The target is a Roadblock/LAMTOR2 domain-containing protein from Nitrospirota, possibly one domain of a longer chain. Its binding site is a mostly helical surface with an adjoining loop, where hydrophobic side chains lie among basic ones.

Target sequence: MNFKESLKKLSEKIDDLMGVAIAASDGIIVEEYRADPTLDLNSIVAEFGALWRTVDKTSQSVELGSSQEITIVTERAVVLVKKINPEYFLLLAVASEKNFGKGRFLLRMEAATLVEELS

Starting design, a 93-residue minibinder: MRFPELWAFIFDEDGYEVDEVGIIFTDPDVTPEEVLEKARAIVARFRATGEPLTLEFYLVDEHGRPGEAGAVSVNLADNDEENDERLKKLVNQ

Here is the predicted structure of the unmutated complex.
Amino acid sequence: MNFKESLKKLSEKIDDLMGVAIAASDGIIVEEYRADPTLDLNSIVAEFGALWRTVDKTSQSVELGSSQEITIVTERAVVLVKKINPEYFLLLAVASEKNFGKGRFLLRMEAATLVEELS
Amino acid sequence: MRFPELWAFIFDEDGYEVDEVGIIFTDPDVTPEEVLEKARAIVARFRATGEPLTLEFYLVDEHGRPGEAGAVSVNLADNDEENDERLKKLVNQ
């Protein structure tokens, strides 16, 4: 499996992409692509990975099951986190809501592809 | 049946997504021709607005993965025959 190539192909479909990463549930990046090499993607993945774990515990505590995705809209970015499996997630950061629906859709497709590769 | 989902994302001239349509085919015997007819209906719906829109179509397989051909784009400023030829590529994956 060539994760770097997969993320690069995904990035080519999203013109306002800031960065995209496959990460372990503890926030350690497995593979990444950055449109801007100065982006602190490590910090973004670590902080939003921790947030993801909290959201996942919350949804399970009220018997709604595992959290499958979250979306956070900030002043400068939209951050989407999509579960791959219990041990891995995808994180996508885009600069605007310009292509939000398409971005969310593409992230779902990539996660589905990665399930087979990371199980 | 290989592709139970058809998605369209609709963009304005500035590239902003202004709408989207998702169709889930529950009949396991849905044919490529039936999928194409649904895609044509979506094009007709947005052509009726008179707006200069671009539609991007995707098929999704039984495992939640995109079809191998990826997106098929239709620009409503193009003539109907050109757009229909592009839509046919969608179901020929």

The site centres on target Phe105, Leu106 and Met109, flanked by Lys102 and Arg108, with Gly101 near the start of the helix and Lys98 in the preceding loop. The binder faces it with four strands and a loop. All structures and effects described here come from computation, and none is measured. Every change is to the binder, and the starting design serves as the current lead.

## Trial 1

With p.Trp7Tyr, p.Glu17Lys and p.Glu20Gln, predicted binding is greatly reduced, and the binder cannot be placed reliably. In the current lead, Trp7 rests against target Phe105, while Glu20 only grazes Gly101. Binder Glu17 pairs its backbone with target Lys98 and hydrogen bonds to the backbone of Gly101 and Lys102. A carboxylate suits the exposed amides at the start of a helix, so lysine here is a plausible culprit, though the changes are not separated.

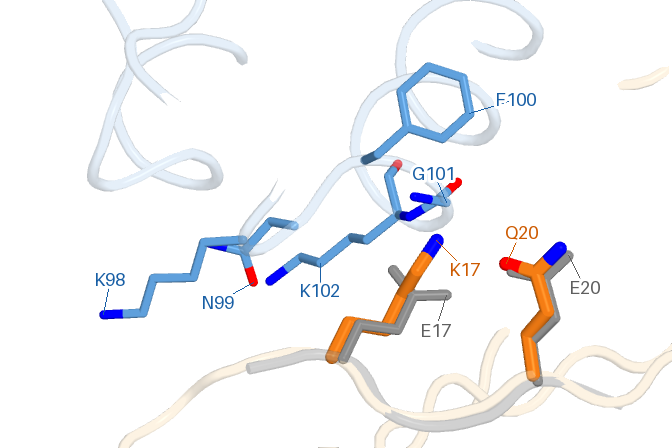
p.Glu17Lys and p.Glu20Gln, laid onto the earlier pose near target Lys98, Gly101 and Lys102, with old side chains gray, new ones orange and target residues blue. The close-ups each come from a single predicted structure, whose polar contacts are dashed; the description keeps to bonds found in a majority of the models.

## Trial 2

Combining p.Phe9Tyr with p.Glu20Arg sharply reduces predicted binding. No dependable pose emerges. Phe9, in the binder's first strand, normally lies across target Gly101, Lys102 and Phe105. Tyrosine adds a hydroxyl there, while Arg20 reverses a charge near a basic surface. Either could be responsible.

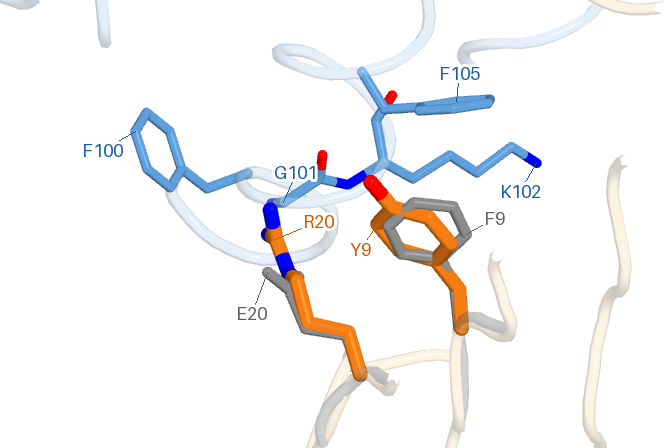
p.Phe9Tyr and p.Glu20Arg, laid onto the earlier pose beside target Gly101, Lys102 and Phe105.

## Trial 3

The pair p.Pro4Arg and p.Asn75Pro improves predicted binding. Neither position, in the first strand and a loop respectively, holds a lasting contact with the target before or after, and binder Arg65 even loses its contact with target Thr113. The interface therefore does not explain the gain. Both changes are carried forward into the current lead.

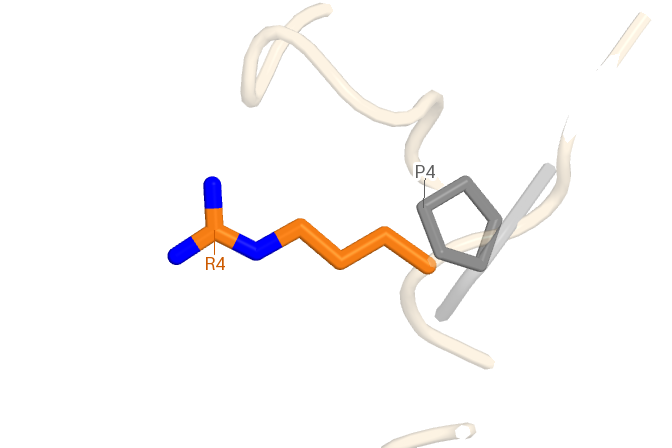
p.Pro4Arg, with no target residue close enough to be drawn.

## Trial 4

Under p.Glu5Val, p.Glu56Leu and p.Tyr58Glu, predicted binding is greatly reduced. The complex has no trustworthy arrangement. The changes remove the acids that pair binder Glu5 with target Arg108 and binder Glu56 with target Lys102. They also put a charge where Tyr58 covers target Phe105 and Leu106. Swapping charged and hydrophobic roles probably mismatches the surface, but no single change can be blamed.

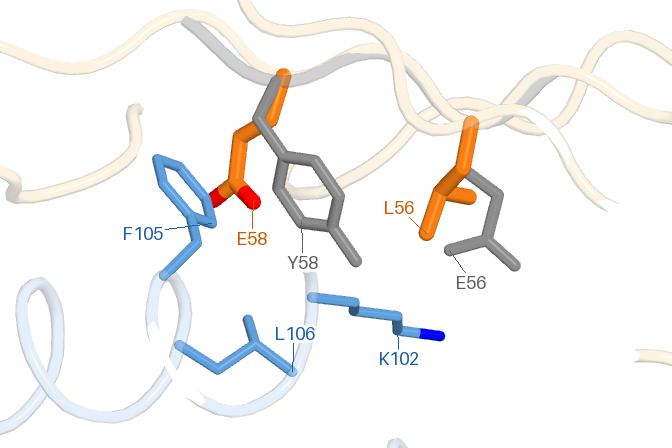
p.Tyr58Glu and p.Glu56Leu, laid onto the earlier pose near target Lys102, Phe105 and Leu106.

## Trial 5

Predicted binding is reduced by p.Gly15Gln with p.Val60Tyr. Binder Gln15 hydrogen bonds to target Lys98, which the loop glycine only brushed. In the third strand, Tyr60 keeps valine's contacts with target Phe105 and Met109 and adds a hydrogen bond to Lys13. However, binder Pro66 loses Met109. The larger ring may crowd its neighbour, or the loop may need glycine's flexibility; the added hydrogen bonds do not compensate.

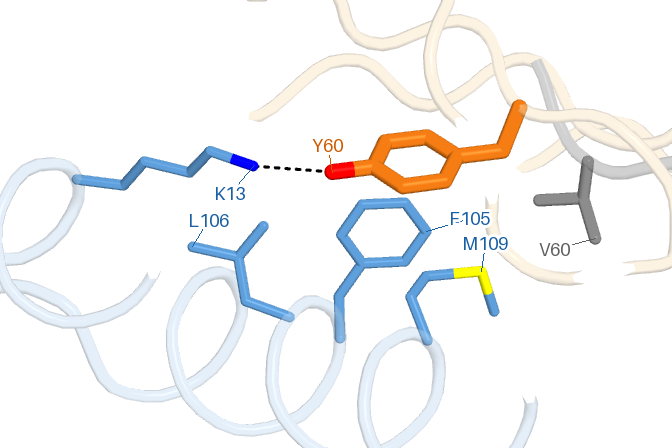
p.Val60Tyr among target Lys13, Phe105, Leu106 and Met109.

## Trial 6

With p.Asp29Asn, p.Pro66Leu and p.Gly67Val together, predicted binding is improved. In the fourth strand, Pro66 touched only target Met109, whereas Leu66 also reaches Phe105. A longer aliphatic side chain plausibly covers this hydrophobic patch better. Positions 29 and 67 stay off the target, although valine's preference for strands could also help. All three changes join the current lead.

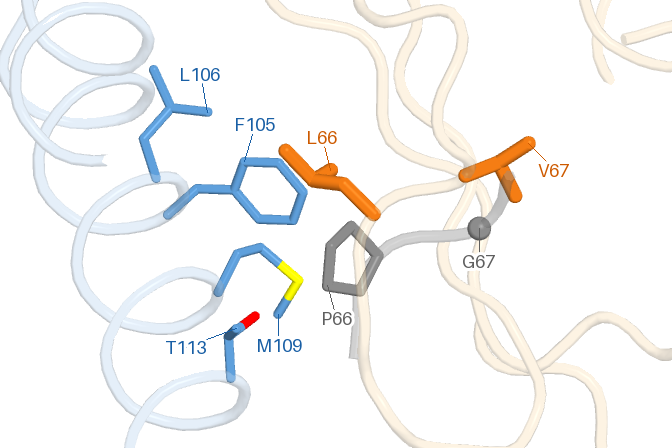
p.Pro66Leu and p.Gly67Val near target Phe105, Leu106, Met109 and Thr113.

## Trial 7

The set p.Gly64Tyr, p.Leu76Asp and p.Leu90Met reduces predicted binding. Gly64, in the fourth strand, only skims target Met109 and Ala112; Tyr64 lies against Phe105, Arg108 and Met109. Binder Glu20 gains a salt bridge to target Arg104, but the Glu5 bridge to Arg108 disappears, Tyr58 leaves Leu106 and Leu66 leaves Phe105. The new contacts seem to come at the expense of established ones. Loop position 76 and helix position 90 remain off the target.

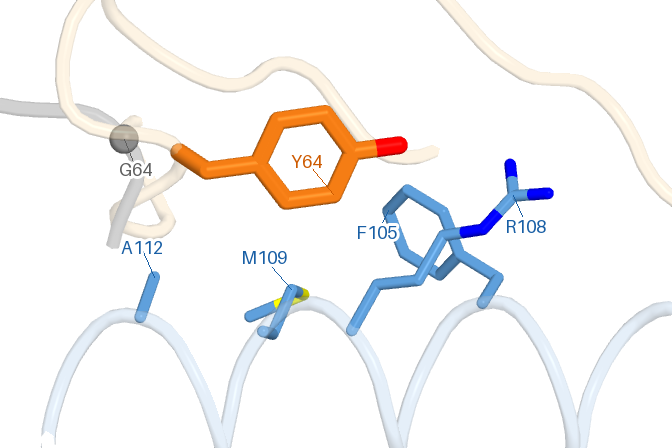
p.Gly64Tyr beside target Phe105, Arg108, Met109 and Ala112.

## Trial 8

When p.Gly64Tyr and p.Leu76Asp come with p.Arg86Asn, predicted binding is again reduced. Tyr64 meets the same target residues, and the same contacts are gained and lost elsewhere. Position 86, in the binder's second helix, does not engage the target. The repeat suggests that the rearrangement follows from the shared changes.

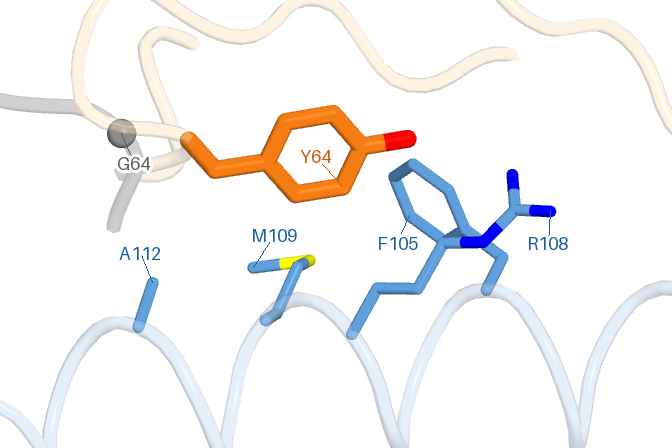
p.Gly64Tyr with target Phe105, Arg108, Met109 and Ala112.

## Trial 9

After p.Glu20Gln and p.Thr49Glu, predicted binding is essentially unchanged. Gln20 grazes target Gly101 just as glutamate did, and helix position 49 stays clear of the target. The binder's second strand apparently does not need a negative charge at 20, which points to the changes at 7 and 17 as likelier causes in trial 1. Neither change is kept.

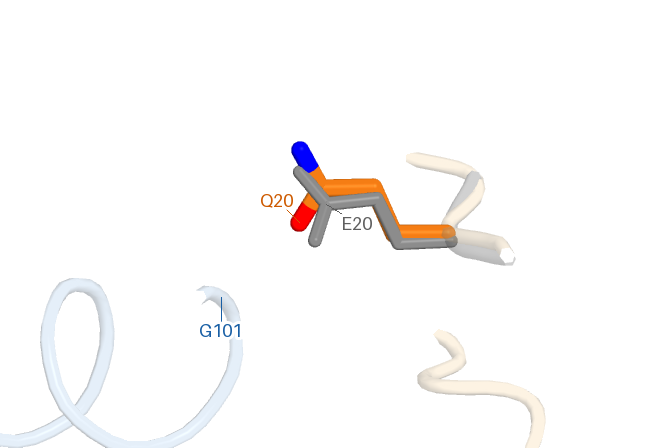
p.Glu20Gln near target Gly101.

## Trial 10

With p.Gly64Tyr, p.Val74Ser and p.Leu90Met, predicted binding falls steeply. Tyr64 again meets target Phe105, Arg108 and Met109. Binder Glu5 loses Arg108, Tyr58 loses Leu106, and Val60 loses Met109. This variant differs from trial 7 in carrying Ser74 and lacking Asp76. Neither loop position contacts the target, so the deeper drop is presumably indirect.

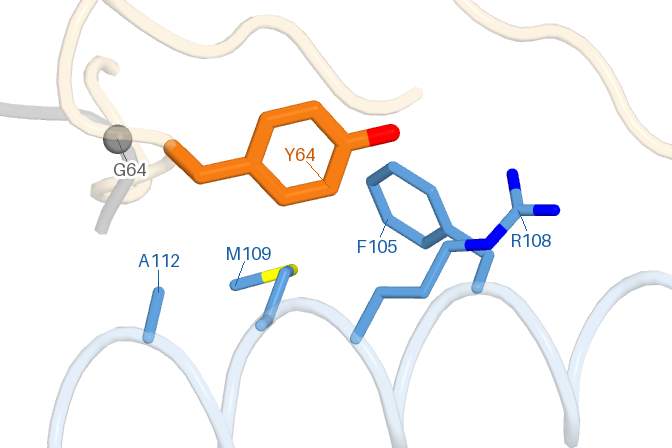
p.Gly64Tyr next to target Phe105, Arg108, Met109 and Ala112.

## Trial 11

The combination p.Gly64Tyr, p.Val74Ser and p.Arg86Asn also greatly reduces predicted binding. Here Tyr64 contacts only target Met109. Binder Glu20 pairs with Arg104, while Glu5 parts from Arg108 and Leu66 from Phe105. Both Ser74 variants fare worse than their Asp76 counterparts, so Val74 may support the binder's fold, Asp76 may help, or both.

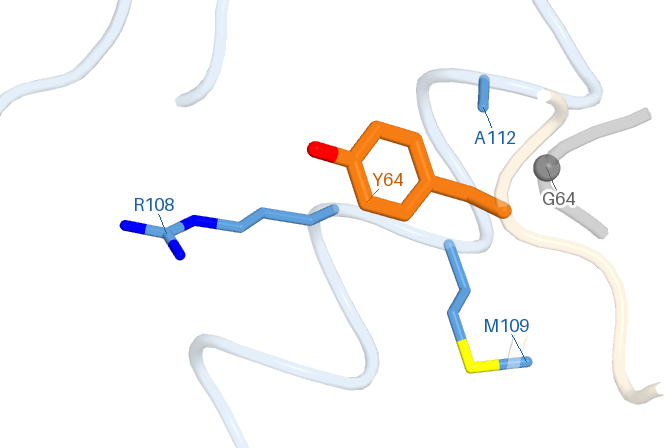
p.Gly64Tyr near target Arg108, Met109 and Ala112.

## Trial 12

Introducing p.Tyr58Leu, p.Val60Tyr and p.Leu66Val greatly reduces predicted binding, leaving the pose unresolved. In the current lead, all three binder positions touch target Phe105, with Tyr58 extending to Leu106 and the others to Met109. The replacements are still largely hydrophobic, but they redistribute bulk. Shape, as well as hydrophobicity, appears to matter over this patch.

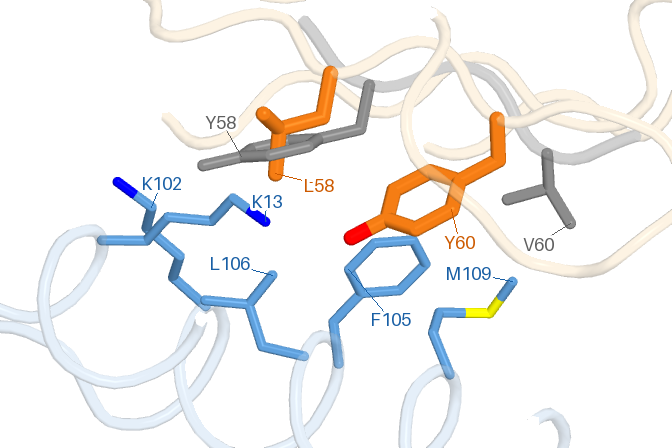
p.Tyr58Leu and p.Val60Tyr with target Lys13, Lys102, Phe105, Leu106 and Met109.

## Trial 13

For p.Phe9Asn with p.Glu20Pro, predicted binding is greatly reduced. No reliable complex forms in the prediction. Asparagine is small and polar, a poor substitute for the ring that covers target Gly101, Lys102 and Phe105. Position 20 has little target contact to lose, but proline lacks a backbone amide hydrogen and could disrupt the binder's sheet.

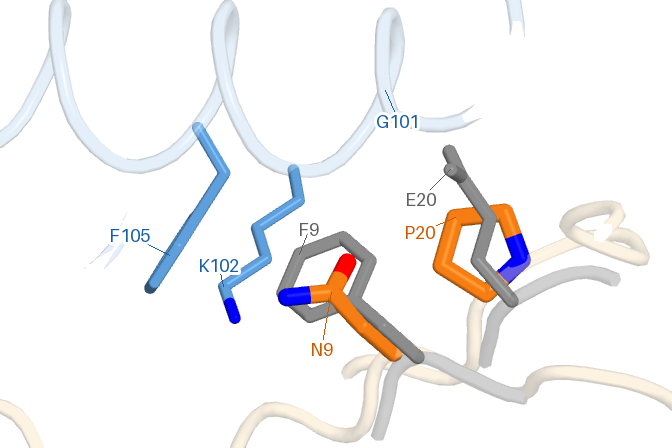
p.Phe9Asn and p.Glu20Pro near target Gly101, Lys102 and Phe105.

## Trial 14

With p.Gly64Tyr, p.Gly70Arg and p.Leu76Asp, predicted binding is improved. Tyr64 now settles against target Met109 and Ala112, which glycine only skimmed. Binder Glu5 keeps its salt bridge to Arg108, and Glu68 gains one to target Lys13, although Tyr58 loses Leu106.

Arg70, in the fourth strand, and Asp76 make no lasting target contact. Relative to trials 7 and 8, this variant adds Arg70 and leaves positions 86 and 90 intact. The value of Tyr64 thus seems to depend on the surrounding sequence and on where its ring sits. All three changes enter the current lead.

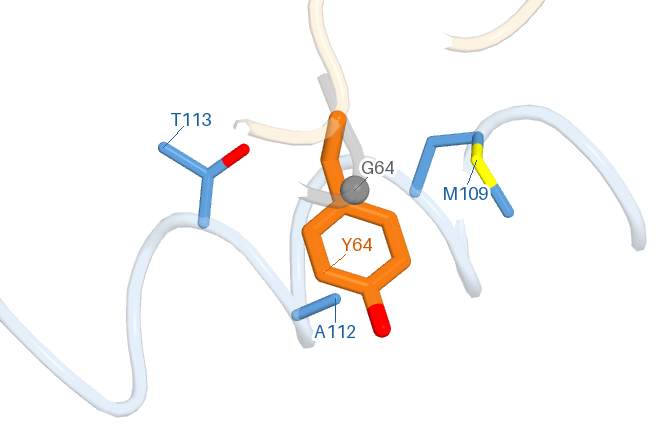
p.Gly64Tyr beside target Met109, Ala112 and Thr113, with the old binder laid onto the new pose.

## Trial 15

The changes p.Phe9Tyr, p.Asp14Glu and p.Tyr16Trp leave predicted binding about the same. Tyr9 preserves the contacts with target Gly101, Lys102 and Phe105. In the binder's loop, Glu14 brushes Lys98 as aspartate did, and Trp16 keeps Lys98 while adding target Glu97. Tyrosine is tolerated at 9 in this setting, which casts suspicion on Arg20 in trial 2. The current lead stays as it is.

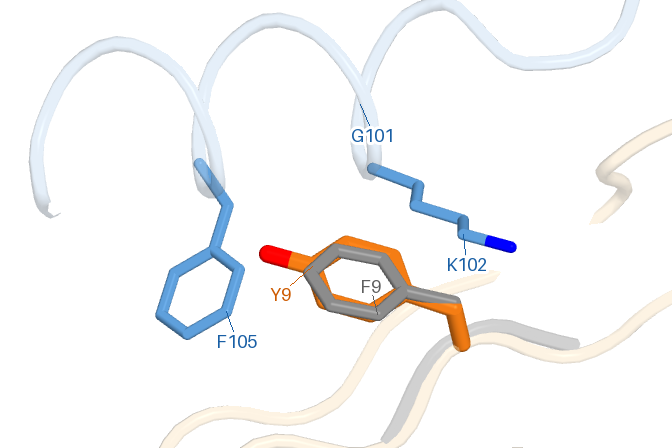
p.Phe9Tyr against target Gly101, Lys102 and Phe105.

## Trial 16

Predicted binding drops sharply with p.Phe9Tyr, p.Glu20Lys and p.Tyr58Trp. The binder's position becomes uncertain. Since Tyr9 was just tolerated, the other changes are likelier causes. Tryptophan may be too bulky where Tyr58 meets target Lys102 and Phe105, and Lys20, like Arg20 before it, brings positive charge toward a basic surface.

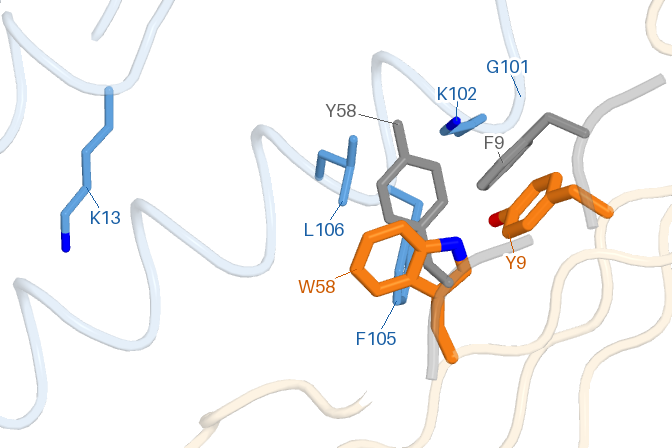
p.Phe9Tyr and p.Tyr58Trp with target Lys13, Gly101, Lys102, Phe105 and Leu106.

## Trial 17

With p.Trp7Arg, p.Phe9Trp and p.Tyr16Gln, predicted binding is greatly reduced. Each new side chain keeps its predecessor's target partners: Phe105 for Arg7; Gly101, Lys102 and Phe105 for Trp9; and Lys98 for Gln16. Binder Tyr58 regains Leu106, but the salt bridges from Glu5 to Arg108 and from Glu68 to Lys13 are lost. Arg7 may repel target Arg108, and the altered ring coverage may fit less well even though the same residues touch.

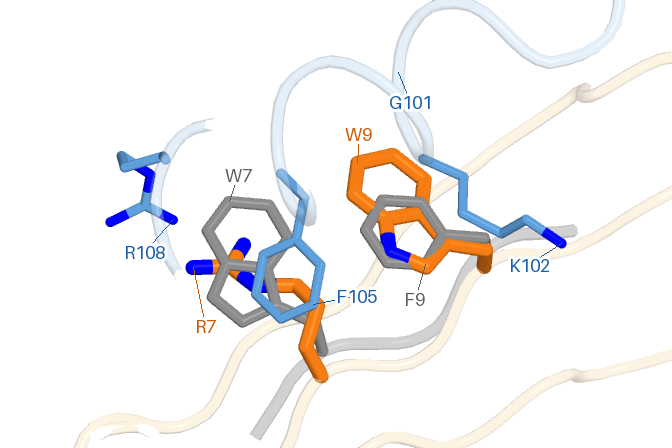
p.Phe9Trp and p.Trp7Arg near target Gly101, Lys102, Phe105 and Arg108.

## The final design

The best design overall is that of trial 14, which carries the changes from trials 3, 6 and 14. Its predicted binding is greatly improved over the start, and its interface is modelled with confidence.

Final sequence: MRFRELWAFIFDEDGYEVDEVGIIFTDPNVTPEEVLEKARAIVARFRATGEPLTLEFYLVDEHYRLVEARAVSVPDADNDEENDERLKKLVNQ

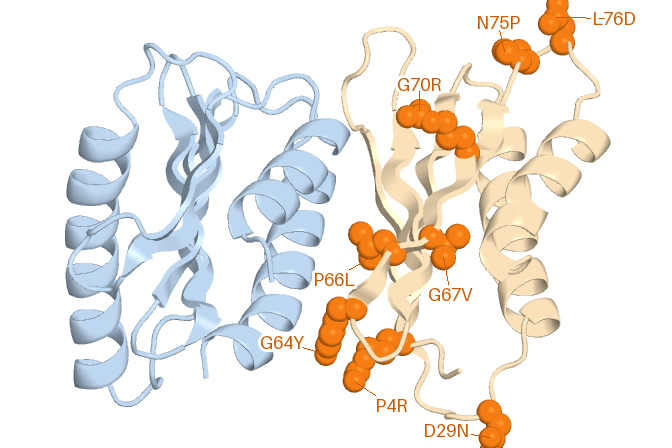
The final complex, with the target pale blue, the binder pale orange and the side chains that differ from the start as orange spheres.

## What this target wants

The predictions favor a fitted hydrophobic surface over target Phe105 and Met109. On the binder, that means aromatic rings at Trp7, Phe9 (or tyrosine) and Tyr58, with aliphatic Val60 and Leu66 alongside. Phe11 and Tyr16 lie against target Lys102 and Lys98. Tyr64 can extend the surface to Ala112, but it accompanies a gain only in the variant that carries Arg70 and preserves the salt bridge to Arg108.

Around this centre, the predictions favor acids facing the target's basic residues: binder Glu5 to Arg108, Glu56 to Lys102 and Glu68 to Lys13. Binder Glu17 secures the start of the helix through hydrogen bonds to the target backbone.

They disfavor variants with positive charge at binder positions 7, 17 or 20, a small polar residue at 9, proline at 20, replacements of Tyr58, tyrosine at 60 or serine at 74. These changes all come in combinations, so the individual warnings remain inferences. Throughout, added contacts are a poor guide to predicted binding when established ones are lost along the way.